The target was a DUF4123 domain-containing protein from Enterobacterales.

Target sequence: MMADELNTHLNAYGLVCGLQYERYFRKELVYEKAVVLPLFRTYPDAEIAWSGPWIIRLDAAPMYREQLLELAQKYPSVTWIKSENDIDLLASHLAQQLNVRLEDGRIALFRFYDPRVLHRIKDILAPPQREEMLQGIAEWRYSFSGSDYAIYSNAEGLAS

Starting binder: MKRLVDAFSGYLTPEEKKYIDKFEELSKNGTAEELKQLIKEIDDSPLPANIKRILKFIIKVYLEKR

Computed backbone of the complex, before any changes:
């Protein structure tokens, strides 16, 4: 990738709300090494990791790709990420991005895995915050109000 | 505890949010016994089991810390 002259292959990931997945399919997402990872990793969040955000490697999991396509049509619950990074690195990064320090010092949860939240936030993040959020993420896609959107790490939309 | 509530507030029905609102009120002005009673009310409610798990967990975490 820093070799520069070669295109890199991007891995395809689904980012899904575990609560909405369980509501729709009546079963919980289950950890699978290198394929299905929760992002709620520390107490107290880890105790309800089933209900939080999960990252899934879609090119290794065609059954999940089909399920997430179906789920996304039903609930605002899925976004799609392309990244050169493996799932462990991507999951670690996304897990860190869940926590936002407010002006009063409190830590808030950034629900970027909800496409409604992602859509609102993409236009108001300051450039350093946007760069931080998109680190290692080439493309982040989601549907909102019947339309499809994409956020790029080097996006012209922020400049416009 | 507001952080944990925020994880789910956007996914809850109005009926489910009613229990969150009651929890938030009791967390400011209520007793531990009132919060334990809210857990029982949630248990006895017609809410989906997965929502009951989340709501009771939120209240139990708060009670452990107070």
């Amino acid at each position: 990738m820093m070799a520069d002259e070669l295109n890199t292959h991007l891995n395809a990931y689904g980012l899904v709300c575990g609560l909405q997945y369980e509501r729709y399919f009546r079963k919980e997402l289950v950890y699978e090494k290198a394929v299905v990872l929760p992002l709620f990793r520390t107490y107290p969040d880890a105790e309800i990791a089933w209900s939080g955000p999960w990252i899934i490697r879609l090119d290794a999991a065609p059954m999940y790709r089909e399920q997430l396509l179906e789920l996304a049509q039903k609930y605002p619950s899925v976004t799609w990420i392309k990244s050169e990074n493996d799932i462990d690195l991507l999951a670690s990064h996304l897990a860190q991005q869940l926590n936002v320090r407010l002006e009063d010092g409190r830590i808030a949860l950034f629900r970027f895995y909800d496409p409604r939240v992602l859509h609102r936030i993409k236009d108001i993040l300051a450039p350093p915050q946007r760069e931080e959020m998109l680190q290692g993420i080439a493309e982040w896609r989601y549907s909102f109000s019947g339309s499809d959107y994409a956020i790029y790490s080097n996006a012209e939309g922020l400049a416009s | 505890m507001k952080r944990l509530v925020d994880a789910f507030s956007g996914y809850l029905t109005p009926e489910e949010k009613k229990y969150i609102d009651k929890f938030e009120e009791l967390s400011k002005n209520g007793t531990a016994e009132e919060l334990k009673q809210l857990i029982k009310e949630i248990d006895d409610s017609p809410l989906p089991a997965n929502i009951k798990r989340i709501l009771k967990f939120i209240i139990k975490v708060y009670l452990e810390k107070r």

All complexes described here were modeled, and their binding outcomes were predicted rather than measured.

The first variant introduced Ala7Leu/Ile54Arg into the starting binder, the initial reference. Binder Ala7 had grazed target Phe40, Leu109, Arg111 and Tyr113, while binder Ile54 lay against target Leu19, Trp50 and Ser51. The variant ranked far lower and could not be placed reliably. A charge on a largely nonpolar patch, crowding at position 7, or both may have been responsible.

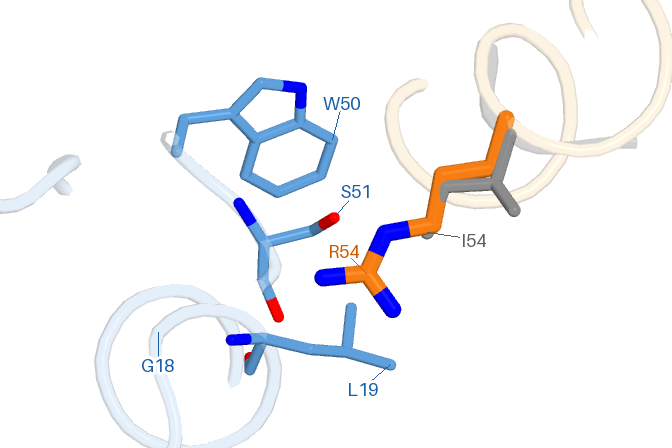
Ile54Arg is overlaid on the earlier pose near target Leu19, Trp50 and Ser51, with the old side chain gray, the new orange and target residues blue. Here and below, any dashes link polar atoms that lie close in one sampled model; the text goes by what most predictions agree on, which may be fewer bonds.

Arg3Ile/Phe57Lys replaced an arginine that paired with target Asp45 and hydrogen-bonded to Asn99, and a ring resting on target Pro44, Glu47 and Ile48. Predicted affinity decreased. Ile3 kept only nonpolar contacts, and Lys57 exchanged target Pro44 for a salt bridge to Glu47, apparently insufficient compensation.

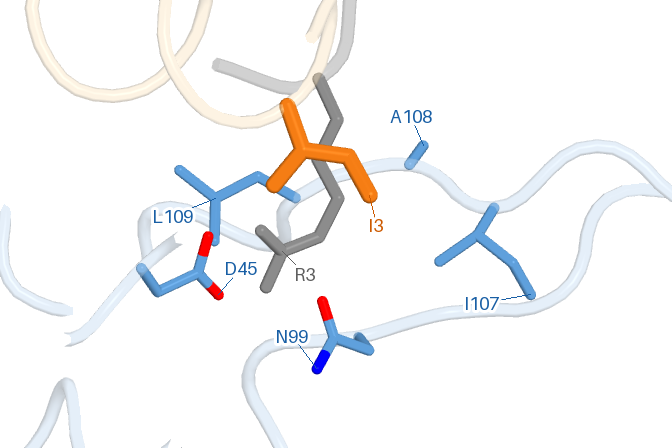
Arg3Ile is shown with target Asp45, Asn99, Ile107 and Leu109.

In Tyr11Gln/Ile51Tyr/Phe57Trp, the binder's loop tyrosine had contacted target Cys17, Gln20, Tyr113 and Asp114, its Ile51 had skirted target Leu19, and its Phe57 had covered target Ile48. This was expected to be a much weaker binder. With no dependable pose, loss of the loop ring could not be separated from added bulk in helix 4.

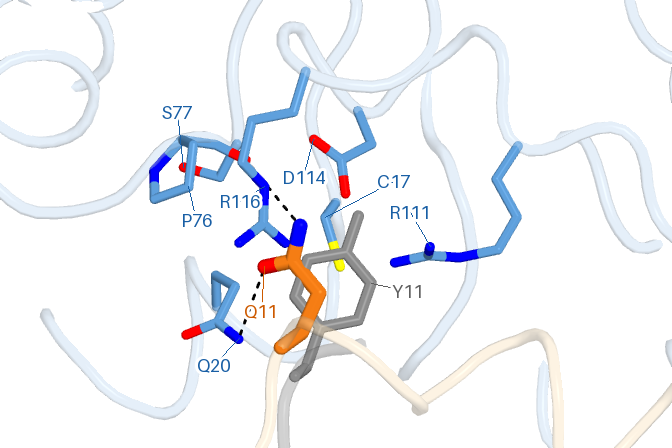
Tyr11Gln appears among target Cys17, Gln20 and Asp114.

Phe8His/Arg53Gln altered a ring touching target Ile48 and Ser51, and an arginine that paired with target Glu28 and leaned on Trp50. The ranking was essentially unchanged. His8 hydrogen-bonded to target Ser51, perhaps offsetting lost packing, while Gln53 made no lasting contact, suggesting that the salt bridge was dispensable.

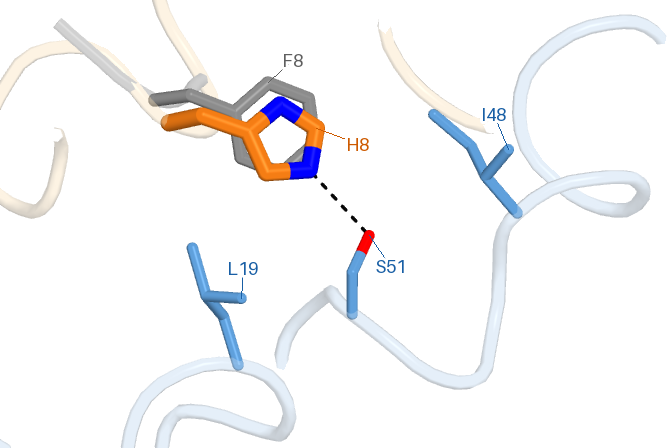
Phe8His is shown beside target Leu19, Ile48 and Ser51.

Arg3Tyr/Phe8Met/Glu64Asp changed the binder's partners for target Asp45, Ile48 and Tyr43, respectively. It ranked lower. Tyr3 still hydrogen-bonded to target Asp45 and Asn99, but Met8 hardly reached the surface and the shorter Asp64 lost target Tyr43. Any of these, including the lost charge at position 3, could have contributed.

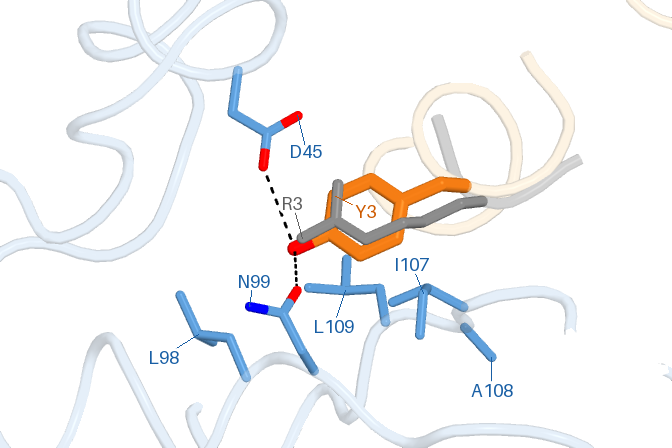
Arg3Tyr is drawn with target Asp45, Asn99 and Ile107.

Tyr11Lys/Glu64Asp replaced the ring beside target Cys17 and Gln20 and shortened the acid bonded to target Tyr43. Predicted affinity decreased sharply, and no trustworthy complex emerged. A flexible, charged chain was probably a poor substitute for the flat ring.

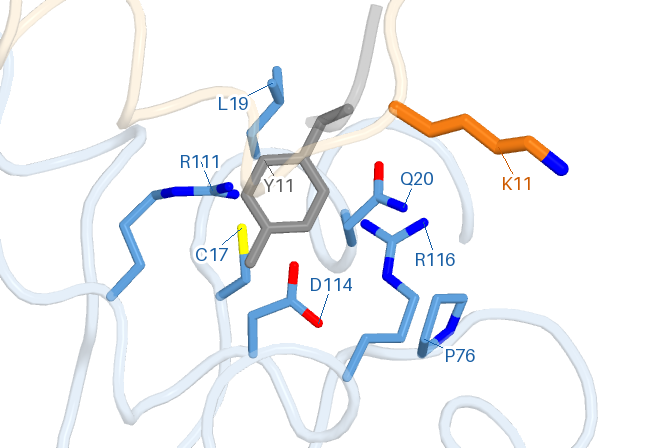
Tyr11Lys is overlaid on the earlier pose near target Cys17, Gln20 and Asp114.

Arg3Asn/Tyr11Ser shortened both the partner of target Asp45 and the ring against target Cys17. The result was expected to be a weaker binder. Asn3 disengaged, although binder Lys2 took over its salt bridge. Ser11 hydrogen-bonded to target Arg111 but kept little of the ring's packing, a plausible cost.

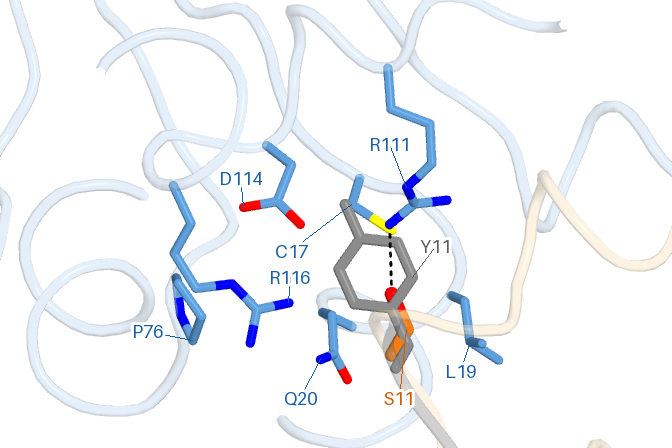
Tyr11Ser appears with target Cys17, Gln20 and Arg111.

Ser9Lys/Tyr11Phe changed a serine with no persistent partner and removed the hydroxyl from the ring beside target Gln20 and Asp114. The variant ranked higher and became the reference. Phe11 retained the tyrosine's contacts and added target Arg111, whereas Lys9 remained free. The site seemed to suit a plain aromatic ring, though neither edit was tested alone.

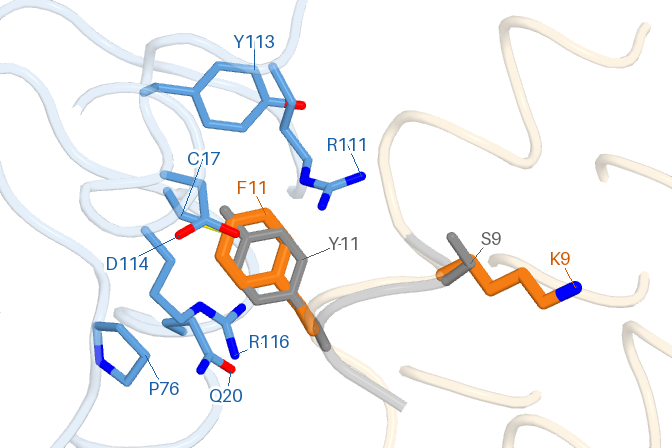
Ser9Lys/Tyr11Phe is shown with target Cys17, Gln20, Arg111 and Tyr113.

Ala7Leu/Gly10Ala/Phe57Leu enlarged an alanine tucked against target Phe40 and Leu109 and a glycine whose backbone bonded to target Arg116, and replaced the ring over target Ile48. Predicted affinity decreased greatly. Both leucines made contact, but the backbone hydrogen bonds from binder positions 6 and 10 to target Arg111 and Arg116 disappeared. Extra bulk may have prevented close approach.

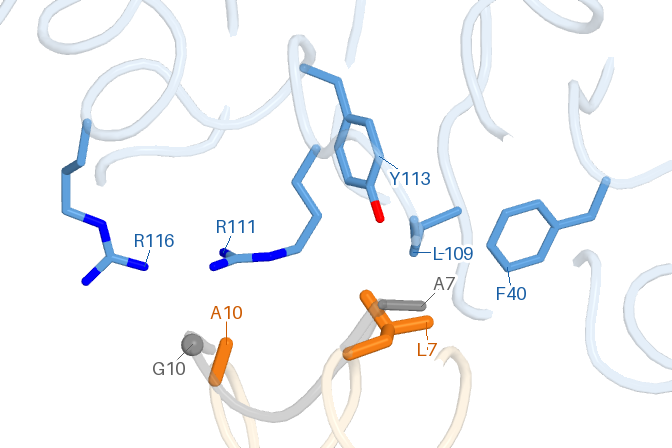
Ala7Leu/Gly10Ala is drawn near target Phe40, Leu109, Arg111 and Arg116.

Arg3Asn/Leu4Phe/Leu12Met involved the arginine paired with target Asp45, a leucine against target Asp45 and Ile48, and a peripheral leucine near target Arg23. It ranked about level with the reference. Asn3 lost the arginine's polar bonds, while Phe4 settled against target Pro44 and Asp45, possibly compensating.

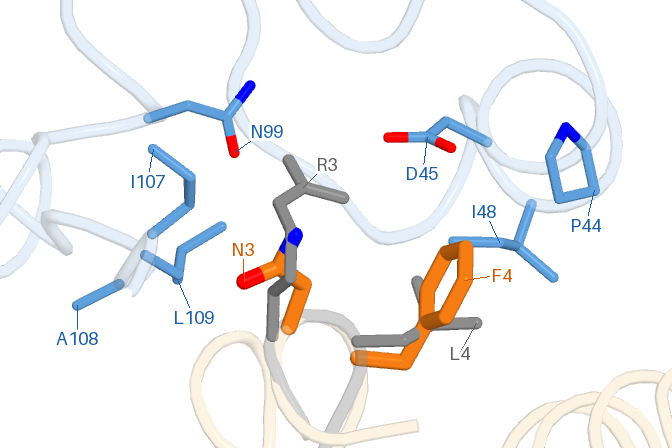
Arg3Asn/Leu4Phe appears with target Pro44, Asp45, Ile48 and Asn99.

Arg3Glu/Phe57Leu reversed the charge facing target Asp45 and exchanged the ring on target Pro44, Glu47 and Ile48. A far weaker binder was expected. Glu3 made only glancing contacts, probably repelled by the target's aspartate, and Leu57 no longer reached target Pro44.

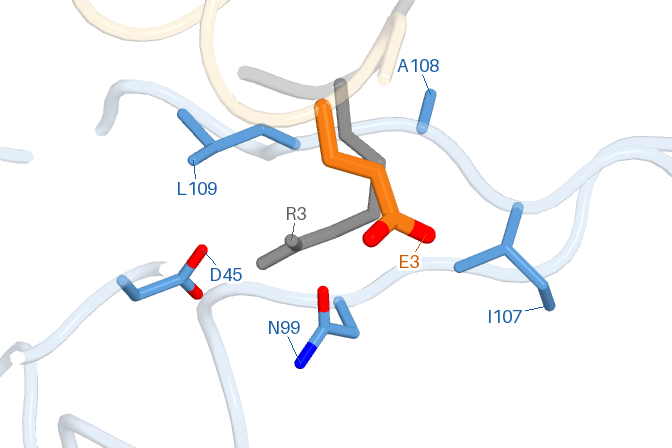
Arg3Glu is shown beside target Asp45, Asn99 and Leu109.

Ile51Val/Arg53Glu trimmed a side chain touching target Leu19 and reversed the charge of one engaging target Glu28 and Trp50. Predicted affinity increased, and both edits were carried forward. Glu53 lay against target Trp50 and hydrogen-bonded to it, while Val51 only brushed target Arg23. The indole bond may have been worth more than the salt bridge, but the valine's share was unresolved.

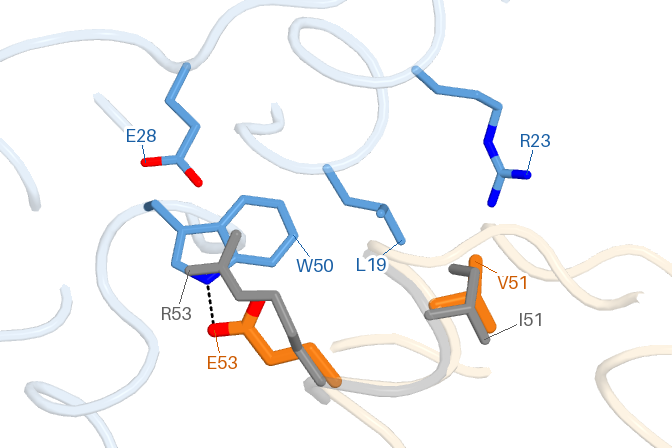
Ile51Val/Arg53Glu is drawn with target Leu19, Arg23, Glu28 and Trp50.

Phe11Asn/Val61Ala replaced the ring held among target Cys17, Gln20, Arg111, Tyr113 and Asp114, and a valine touching target Pro44. It ranked far lower, with no convincing binding mode. Both edits removed nonpolar surface that had likely helped seat the binder.

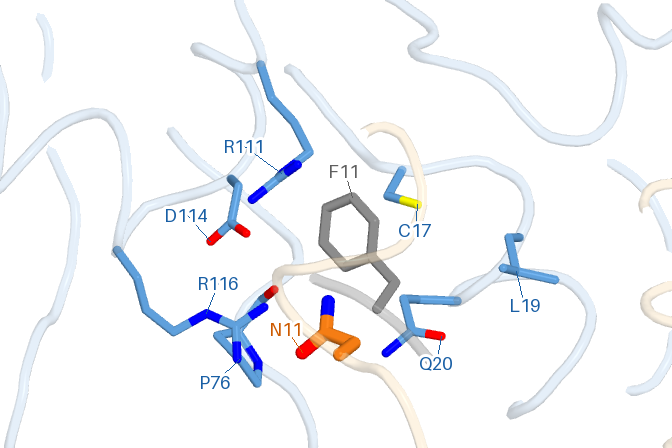
Phe11Asn is overlaid on the earlier pose near target Cys17, Gln20 and Arg111.

Phe11Asn/Lys65Gln combined the same ring replacement with an edit to a lysine lacking any regular target contact. Predicted affinity decreased steeply, and the pose was again uncertain. Because binder Lys65 lay outside the interface, this pointed more directly to Phe11 as an anchor.

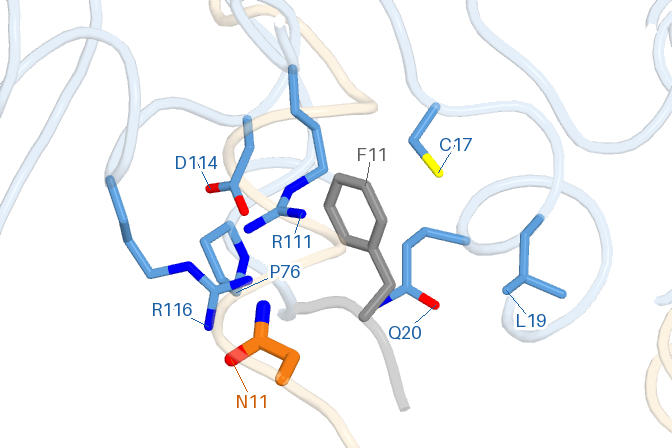
Phe11Asn is superimposed on the earlier pose beside target Gln20, Asp114 and Arg116.

Phe8Thr/Phe57Leu exchanged the binder rings that flanked target Ile48. The variant was expected to be a much weaker binder. Thr8 scarcely met the target, Leu57 retained only target Ile48, and the backbone bond from binder Ala7 to target Tyr113 was lost. The smaller side chains apparently covered this patch poorly.

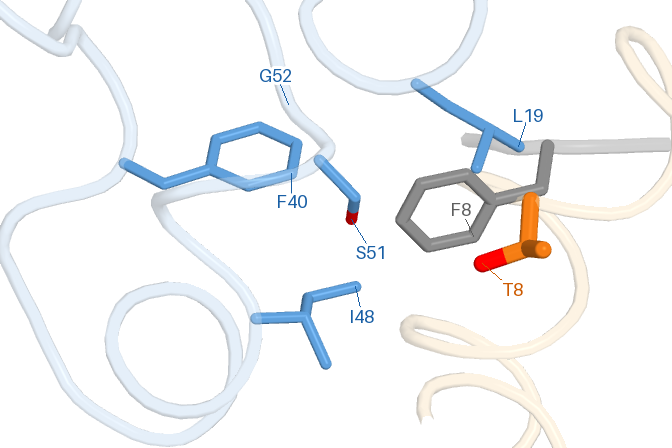
Phe8Thr appears with target Leu19, Ile48 and Ser51.

In Arg3Gln/Ala7Gly/Glu64Gln, the original residues had engaged target Asp45 and Asn99, Leu109 and Tyr113, and Tyr43, respectively. It ranked much lower. Gln3 kept its packing without the polar bonds, and Gly7 and Gln64 made only marginal contact. These losses probably accumulated, and glycine may also have loosened the binder's first helix.

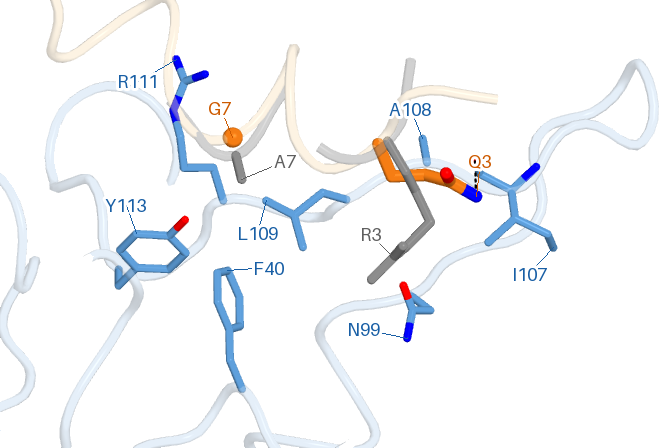
Arg3Gln/Ala7Gly is shown near target Asn99, Leu109 and Tyr113.

Glu16Arg/Glu53Arg replaced an acid paired with target Arg23 and another bonded to target Trp50. A large decrease in predicted affinity followed. Arg53 regained its bridge to target Glu28, but target Arg23 lost both its salt bridge and its bond to the binder's Phe11 backbone. Since earlier references had tolerated Arg53, repulsion at position 16 seemed the likelier main cause.

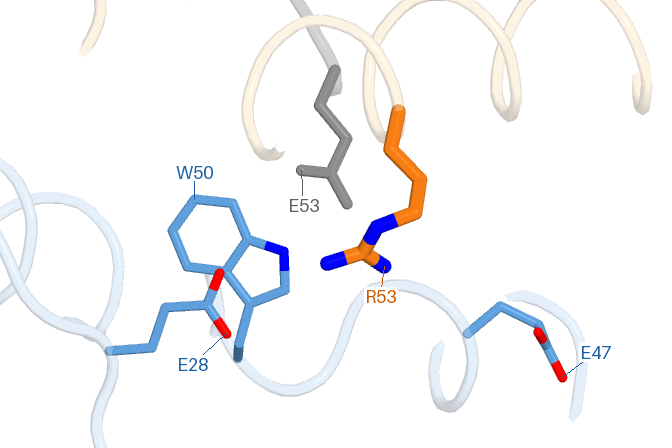
Glu53Arg is drawn beside target Glu28, Glu47 and Trp50.

Phe8His/Ser45Ala/Asn50Ser changed the ring on target Ile48 and Ser51, an unengaged loop serine, and an asparagine touching target Glu22 and Trp50. Predicted affinity stayed about the same, and the reference was retained. His8 hydrogen-bonded to target Ser51, and Ser50 preserved the bond to target Glu22 and contact with Trp50, which likely explained the tolerance.

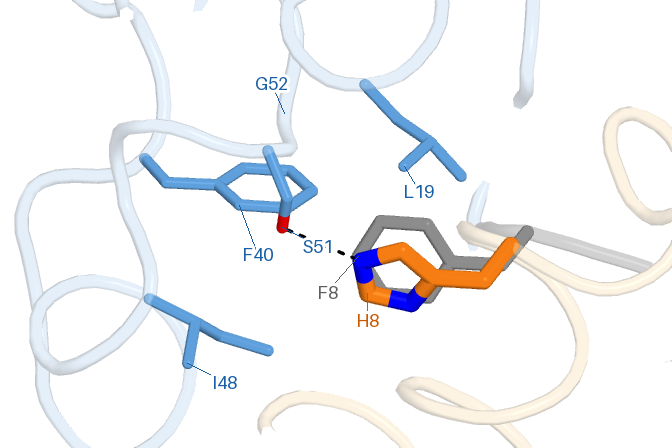
Phe8His appears near target Phe40, Ile48 and Ser51.

Lys17Gln/Ile54Val/Phe57His altered a lysine without a stable partner, the isoleucine on target Leu19, Trp50 and Ser51, and the ring on target Pro44, Glu47 and Ile48. Expected to be a stronger binder, it became the reference. His57 hydrogen-bonded to the backbone of target Pro44 while still covering Glu47 and Ile48. Val54 met target Ile48 and Trp50, Gln17 stayed free, and binder Glu53 lost its hold on target Trp50. A ring able both to pack and to donate a hydrogen bond may have helped, although the edits were not separated.

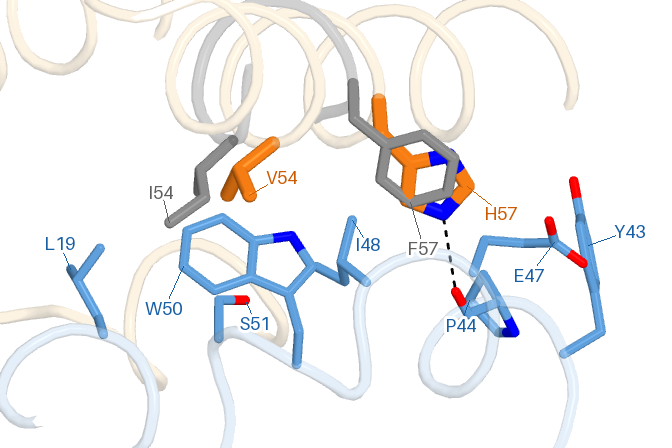
Ile54Val/Phe57His is shown with target Pro44, Glu47, Ile48 and Trp50.

This last variant was the best overall and ranked far higher than the start, having accumulated Ser9Lys/Tyr11Phe/Lys17Gln/Ile51Val/Arg53Glu/Ile54Val/Phe57His.

Final binder: MKRLVDAFKGFLTPEEQKYIDKFEELSKNGTAEELKQLIKEIDDSPLPANVKEVLKHIIKVYLEKR

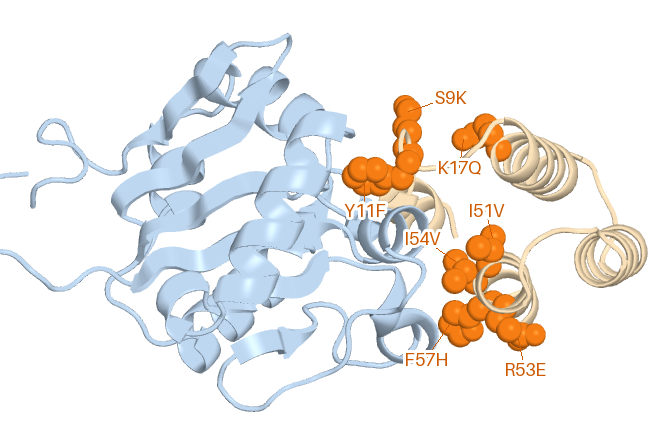
The final complex shows the target in pale blue and the binder in pale orange, with side chains differing from the start as orange spheres.

The predictions favored a binder anchored by an aromatic ring at position 11, preferably phenylalanine, against target Cys17, Gln20, Arg111, Tyr113 and Asp114. Small binder residues nearby, Ala7 and Gly10, accompanied backbone hydrogen bonding to the target. Around target Ile48 and Trp50, the preferred binder had phenylalanine or histidine at 8, a branched nonpolar residue at 54 and histidine at 57. Binder Arg3 and Glu16 complemented target Asp45 and Arg23, although Arg3 was replaceable in one combination. Hydrogen-bonding side chains at binder positions 50 and 64 met target Glu22 and Tyr43, while a salt bridge to target Glu28 appeared unnecessary.

The predictions disfavored nonaromatic polar residues at binder position 11, like charges facing target Asp45 or Arg23, arginine at 54, size changes at 7 and 10, and loss of the rings at 8 and 57. Each of these preferences was inferred from edits made in combination.